# Fitting a nanobody to a HicB antitoxin

A methionine on a strand sits at the center of this site, with a helix close by. The target is the type II toxin-antitoxin system HicB family antitoxin from Blautia obeum. All structures and outcomes here come from comparing computed predictions, and none was measured.

Target sequence: MNYCIVMKYSAKENCYIVTVPDLPGCMADGNTPNEAYENIKIVMEEYIETAHMEGRKIPEPSFGNEL

Starting nanobody: QVQLQESGGGLVQAGGSLRLSCAASGRTFSISTMGWFRQAPGKEREFVATVDWRVGTTVYADFVKGRFTLSRDNAKNMVYLQMNSLKPEDTAVYYCGALTLEREDDRVVYRVYWGQGTQVTVSS

Numbering is sequential along each chain, with no antibody scheme. At the start, the binder's CDR2 covers target strand residues I17, M27 and D29, while CDR3 meets the helix at I42, V43 and E46. Each mutant is compared with the parent, the best design so far.

## S32Y

What does a tyrosine do in CDR1? S32Y ranks far worse. Binder S32 has no stable contact to lose, and the mutant cannot be placed reliably on the target, so the contacts offer no explanation. The parent stays.

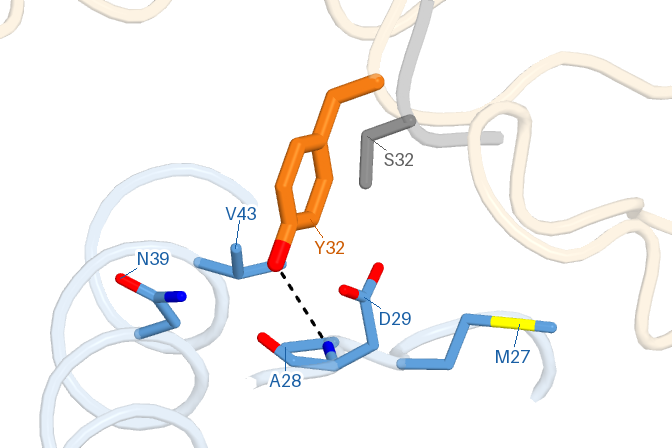
S32Y is shown near target M27, A28 and D29, with the old side chain gray, the new one orange and target residues blue. Here and below, any dashes link polar atoms that lie close in one sampled model; the description keeps to bonds found in a majority of the models.

## V55T

Can threonine stand in for a CDR2 valine? V55T is predicted to bind far more weakly and is dropped. Binder V55 rests against target S10 and I17. Threonine has a similar shape but trades a methyl for a hydroxyl, which may suit I17 poorly in this parent. The mutant's own contacts are uncertain.

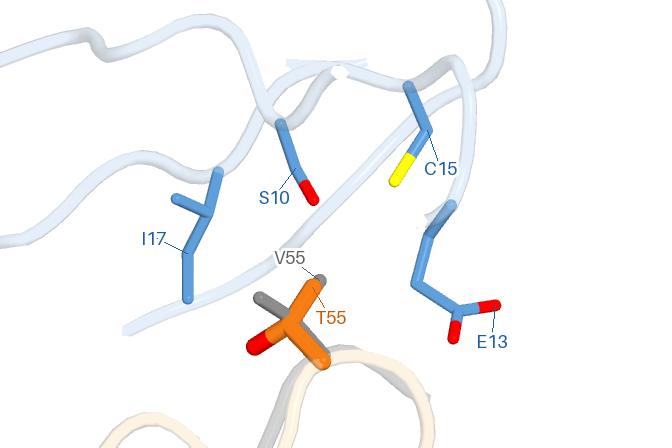
V55T is overlaid on the parent's pose near target S10 and I17.

## T33G+R54K+Y110F

What if a side chain is trimmed in each CDR? T33G+R54K+Y110F comes out far behind and is discarded. In the parent, T33 touches target M27, R54 forms a salt bridge with target D29, and Y110 lies along the helix. Any of these could suffer, but the mutant has no dependable placement to show which.

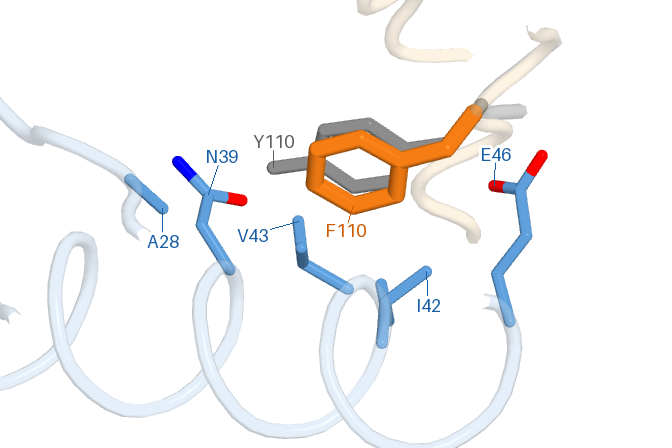
Y110F is overlaid on the parent's pose near target I42, V43 and E46.

## V51S

How does serine fare at CDR2 position 51? The calculation strongly disfavors V51S, so valine stays. Binder V51 only grazes target M27, and the mutant's position is unresolved. So faint a contact hardly explains the result, though valine may support the loop from within.

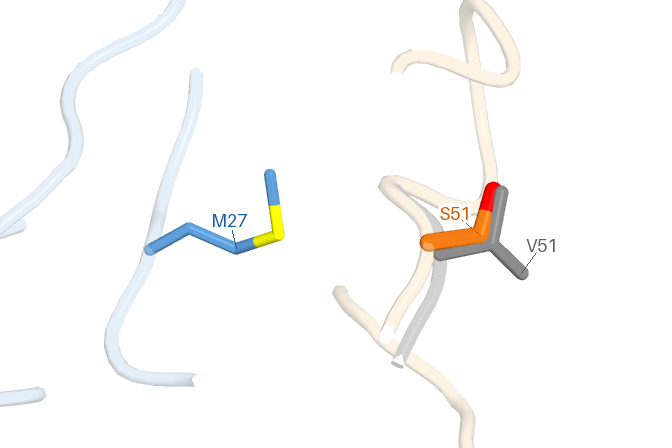
V51S is shown beside target M27.

## V51W+L99K+R111N

What comes of adding bulk to CDR2 and moving a charge in CDR3? V51W+L99K+R111N ranks far worse and is set aside. Of these binder residues, only L99 has a firm contact, with target V43. Lysine would bring charge to that nonpolar spot, but no reliable complex emerges and the other changes may matter too.

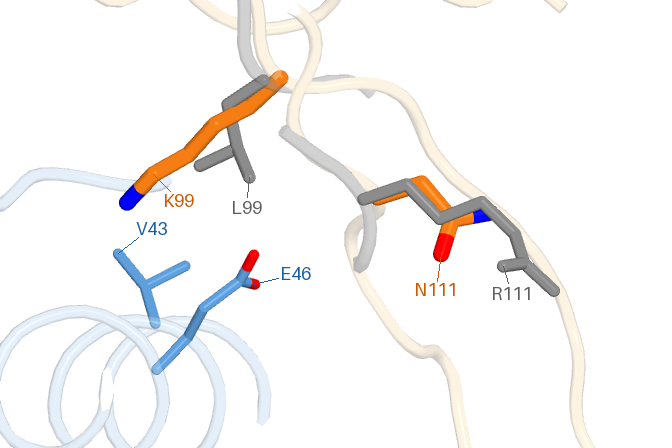
L99K and R111N are overlaid on the parent's pose near target V43 and E46.

## V108F

Does an aromatic ring suit CDR3 position 108? V108F is predicted to diminish binding sharply and is not kept. Binder V108 just brushes target I42. With the mutant's placement in doubt, the contacts leave the cause open.

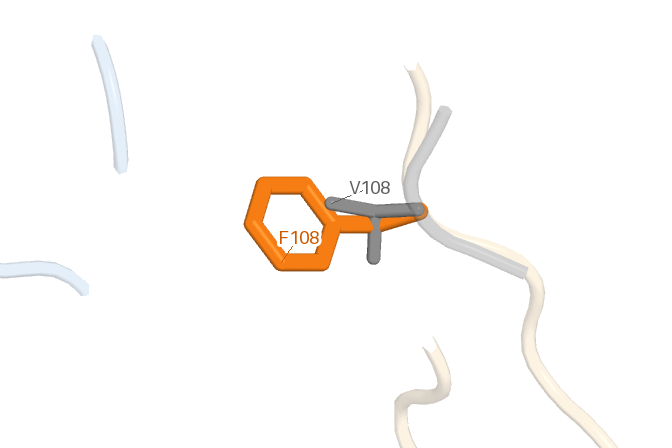
V108F is overlaid on the parent's pose, with no target residue near enough to draw.

## Y110D

What happens when an acid faces the helix? Y110D comes out far behind, and tyrosine remains. The ring of binder Y110 covers target I42, V43 and E46. The mutant has no clear docking, but aspartate would plausibly lose that nonpolar cover and be repelled by E46.

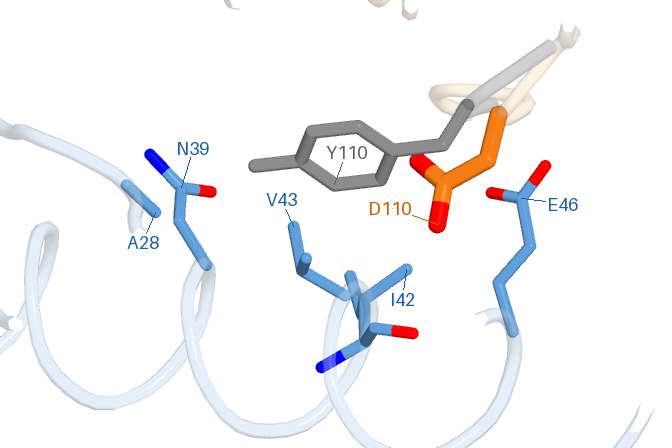
Y110D is overlaid on the parent's pose near target I42, V43 and E46.

## D52K+T57W+R111S

How does a charge reversal fare with two other changes? D52K+T57W+R111S is predicted to bind much more weakly and is dropped. Binder D52 lies against target I17, M27 and the like-charged D29, so lysine looks sensible on paper. However, tryptophan might crowd I17 where T57 touches it, and R111 goes too, though it has no lasting contact. The uncertain complex cannot separate these effects.

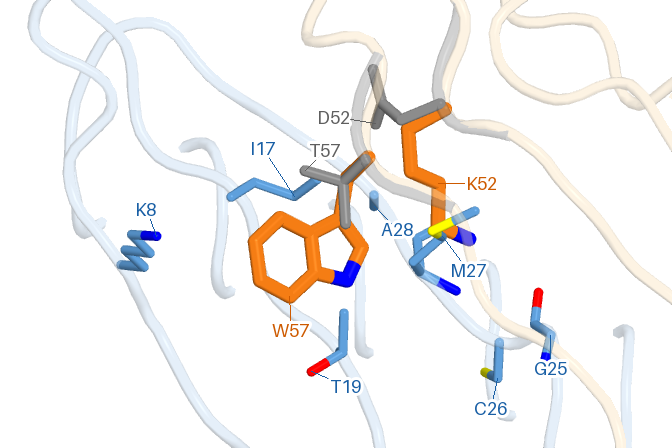
D52K and T57W are overlaid on the parent's pose near target I17, T19 and M27.

## L99G+V108I+Y110N

What does reworking CDR3 do? L99G+V108I+Y110N ranks far worse, leaving the parent in place. Binder L99 and Y110 both lean on target V43, while V108 is peripheral. Glycine and asparagine probably strip nonpolar surface from this contact, although no trustworthy structure confirms it.

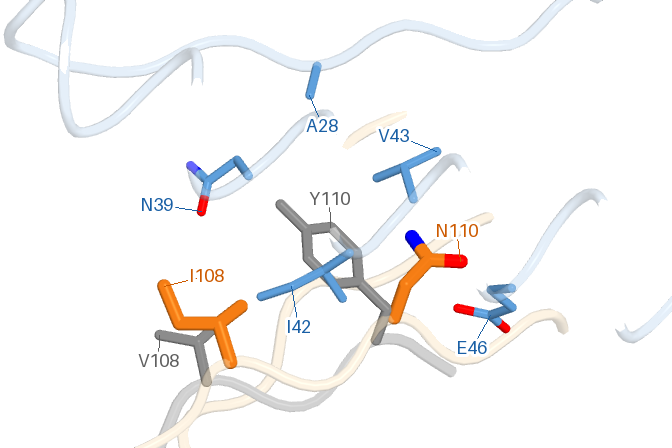
Y110N and V108I are overlaid on the parent's pose near target I42, V43 and E46.

## D52G

What if the CDR2 acid is simply removed? D52G is heavily disfavored by the calculation and is discarded. Glycine removes the charge near target D29, but also the side chain touching I17 and M27, and the mutant finds no definite position. Lost packing or a looser loop may outweigh any electrostatic relief.

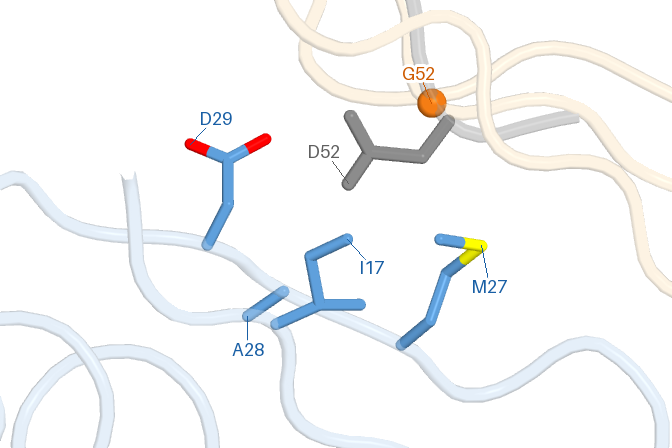
D52G is shown near target I17, M27 and D29.

## T33Y+D52P+R111L

Do tyrosine, proline and leucine suit these loops? T33Y+D52P+R111L comes out far behind and is not kept. Binder T33 and D52 both touch target M27, while R111 has no steady partner. A large ring and a rigid proline could distort the fit around M27, but the new contacts cannot be read with confidence.

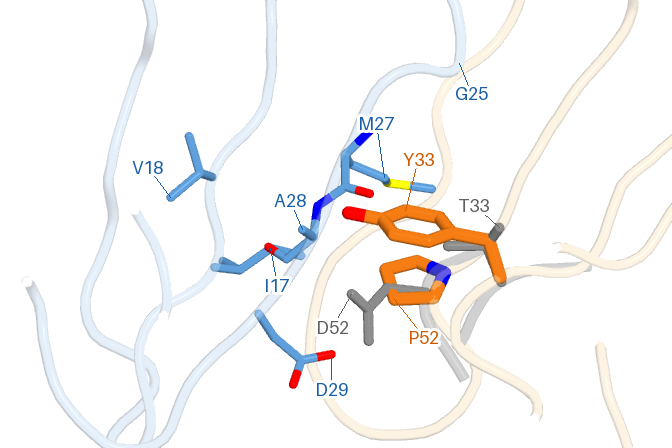
D52P and T33Y are overlaid on the parent's pose near target I17, M27 and D29.

## R54S

Can serine replace the CDR2 arginine? R54S is predicted to diminish binding greatly, so arginine stays. Binder R54 pairs with target D29, touches C15, and hydrogen-bonds to N31 and the E13 backbone. The mutant's docking is unclear, but short, neutral serine is unlikely to span that network.

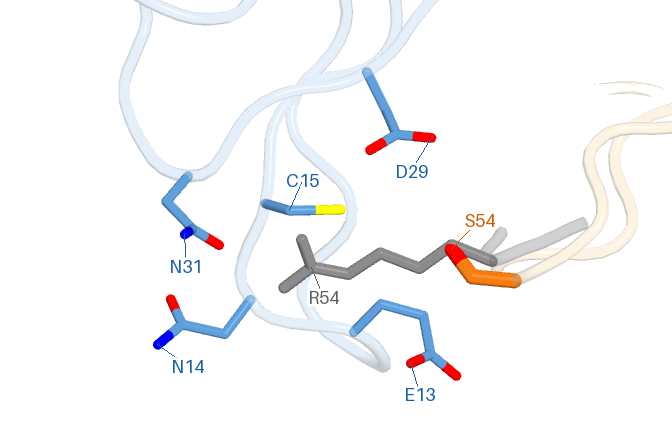
R54S is overlaid on the parent's pose near target E13, C15, D29 and N31.

## T33A+V59R+Y110F

What about two trims and a new arginine? T33A+V59R+Y110F ranks far worse and is dropped. Binder T33 and V59 both meet target M27, where a charge may be unwelcome, and Y110 meets the helix. No credible placement results. Since Y110F never appears alone, the value of the tyrosine hydroxyl is unknown.

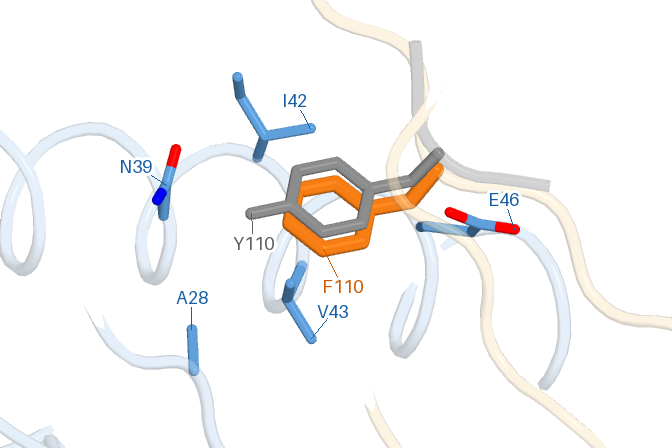
Y110F is overlaid on the parent's pose near target I42, V43 and E46.

## T57K

Does lysine suit CDR2 position 57? T57K is predicted to bind far more weakly, and the parent stands. Binder T57 rests on target I17. A long, charged side chain may cover isoleucine less well than a compact, branched one, though the mutant's geometry is unsettled.

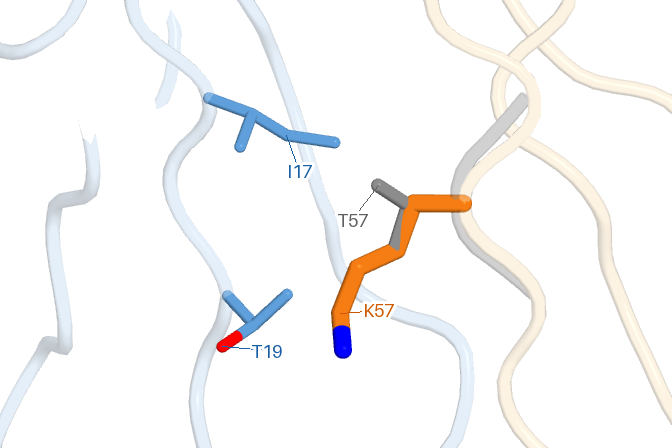
T57K is shown near target I17 and T19.

## V112Q

What does glutamine do near the end of CDR3? V112Q ranks far better and becomes the parent. Binder V112 skims target E46, whereas Q112 skims target T50, a helical turn away. Elsewhere, the binder's own T50 comes to rest on target M27. A longer, polar side chain may suit this polar stretch of helix, but these modest contacts do not fully explain so large a gain.

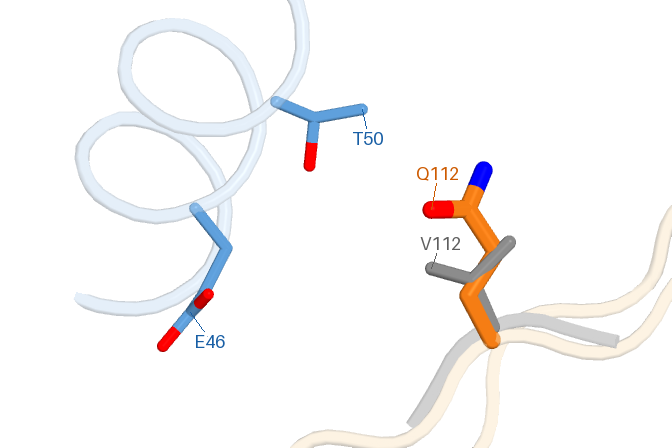
V112Q is shown near target E46 and T50.

## D52F+V55T+T57I

How does a remodelled CDR2 fare alongside Q112? D52F+V55T+T57I comes out ahead in the prediction and is carried forward. Binder F52 keeps the contacts with target I17 and M27, adds A28 and D29, and removes the like-charge pairing with D29. I57 holds target I17 and reaches E13, while T55 keeps E13 but gives up S10 and I17.

Other contacts shift too. Binder R54 leaves target E13 and C15, and Q112 gains a backbone hydrogen bond with target E46. In the framework, E44 moves from target R56 to K57, and R45 takes up R56.

Better nonpolar cover of the strands is a plausible cause, but no single change can be credited. V55T, disfavored alone earlier, may merely be tolerated here.

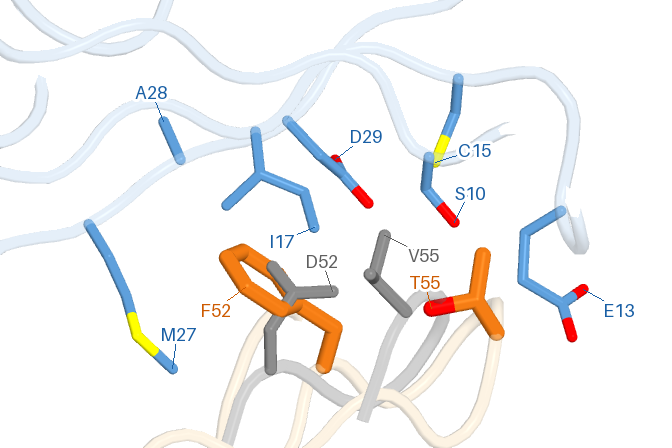
D52F and V55T are shown near target E13, I17, M27 and D29.

## S32Y

What does the CDR1 tyrosine do in this parent? S32Y is now predicted to boost binding and is kept. Where serine has no stable contact, binder Y32 lies against target A28 and D29 and hydrogen-bonds to both the backbone and side chain of D29. Binder Y110 regains target E46, while R54 loses its hydrogen bond to target N31.

The same change ranks far worse in the starting design, so context matters. Perhaps replacing binder D52 makes D29 easier to approach, although no mutant isolates that link.

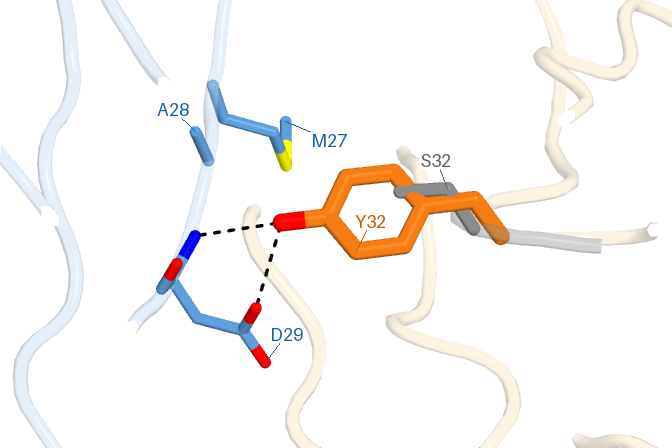
S32Y is shown near target M27, A28 and D29.

## S32Y+D52F+V55T+T57I+V112Q

Which design is best overall? The one combining these changes ranks far better than the start, and its interface is predicted with confidence.

Final nanobody: QVQLQESGGGLVQAGGSLRLSCAASGRTFSIYTMGWFRQAPGKEREFVATVFWRTGITVYADFVKGRFTLSRDNAKNMVYLQMNSLKPEDTAVYYCGALTLEREDDRVVYRQYWGQGTQVTVSS

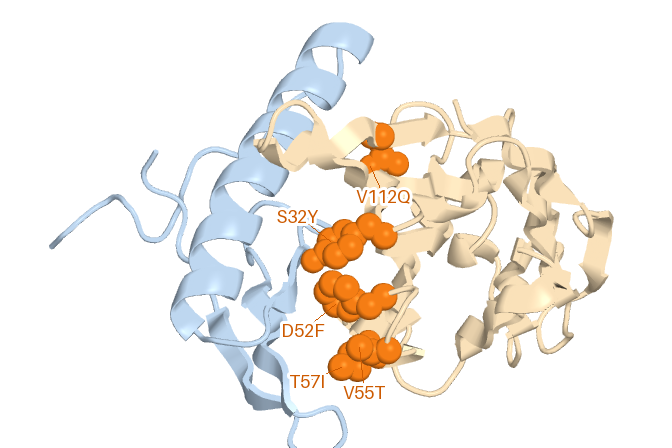
The final complex shows the target in pale blue and the binder in pale orange, with side chains that differ from the start as orange spheres.

## What does this target want from a binder?

The predictions favor mostly nonpolar cover over target I17 and M27, supplied by binder F47, T50, F52, I57 and V59. With the remodelled CDR2 and Q112 present, they also favor tyrosine at 32 as a hydrogen-bond partner for target D29. Binder R54 matters in the starting design but has no firm contact in the final one.

Along the target helix, the favored design keeps leucine at 99 against V43 and a large aromatic at 110 across I42, V43 and E46. Polar contacts take over farther along: binder Q112 meets target E46 and T50, while framework R45 and W114 make a salt bridge and a hydrogen bond, respectively, with target E54.

In the starting design, the calculation disfavors aspartate at binder position 110, lysine at 57, glycine at 52, serine at 51 or 54, and phenylalanine at 108. This argues against placing charge on the nonpolar patches or cutting away the side chains that cover them. Such verdicts depend on the parent, so a disfavored change can merit another look once the interface has shifted.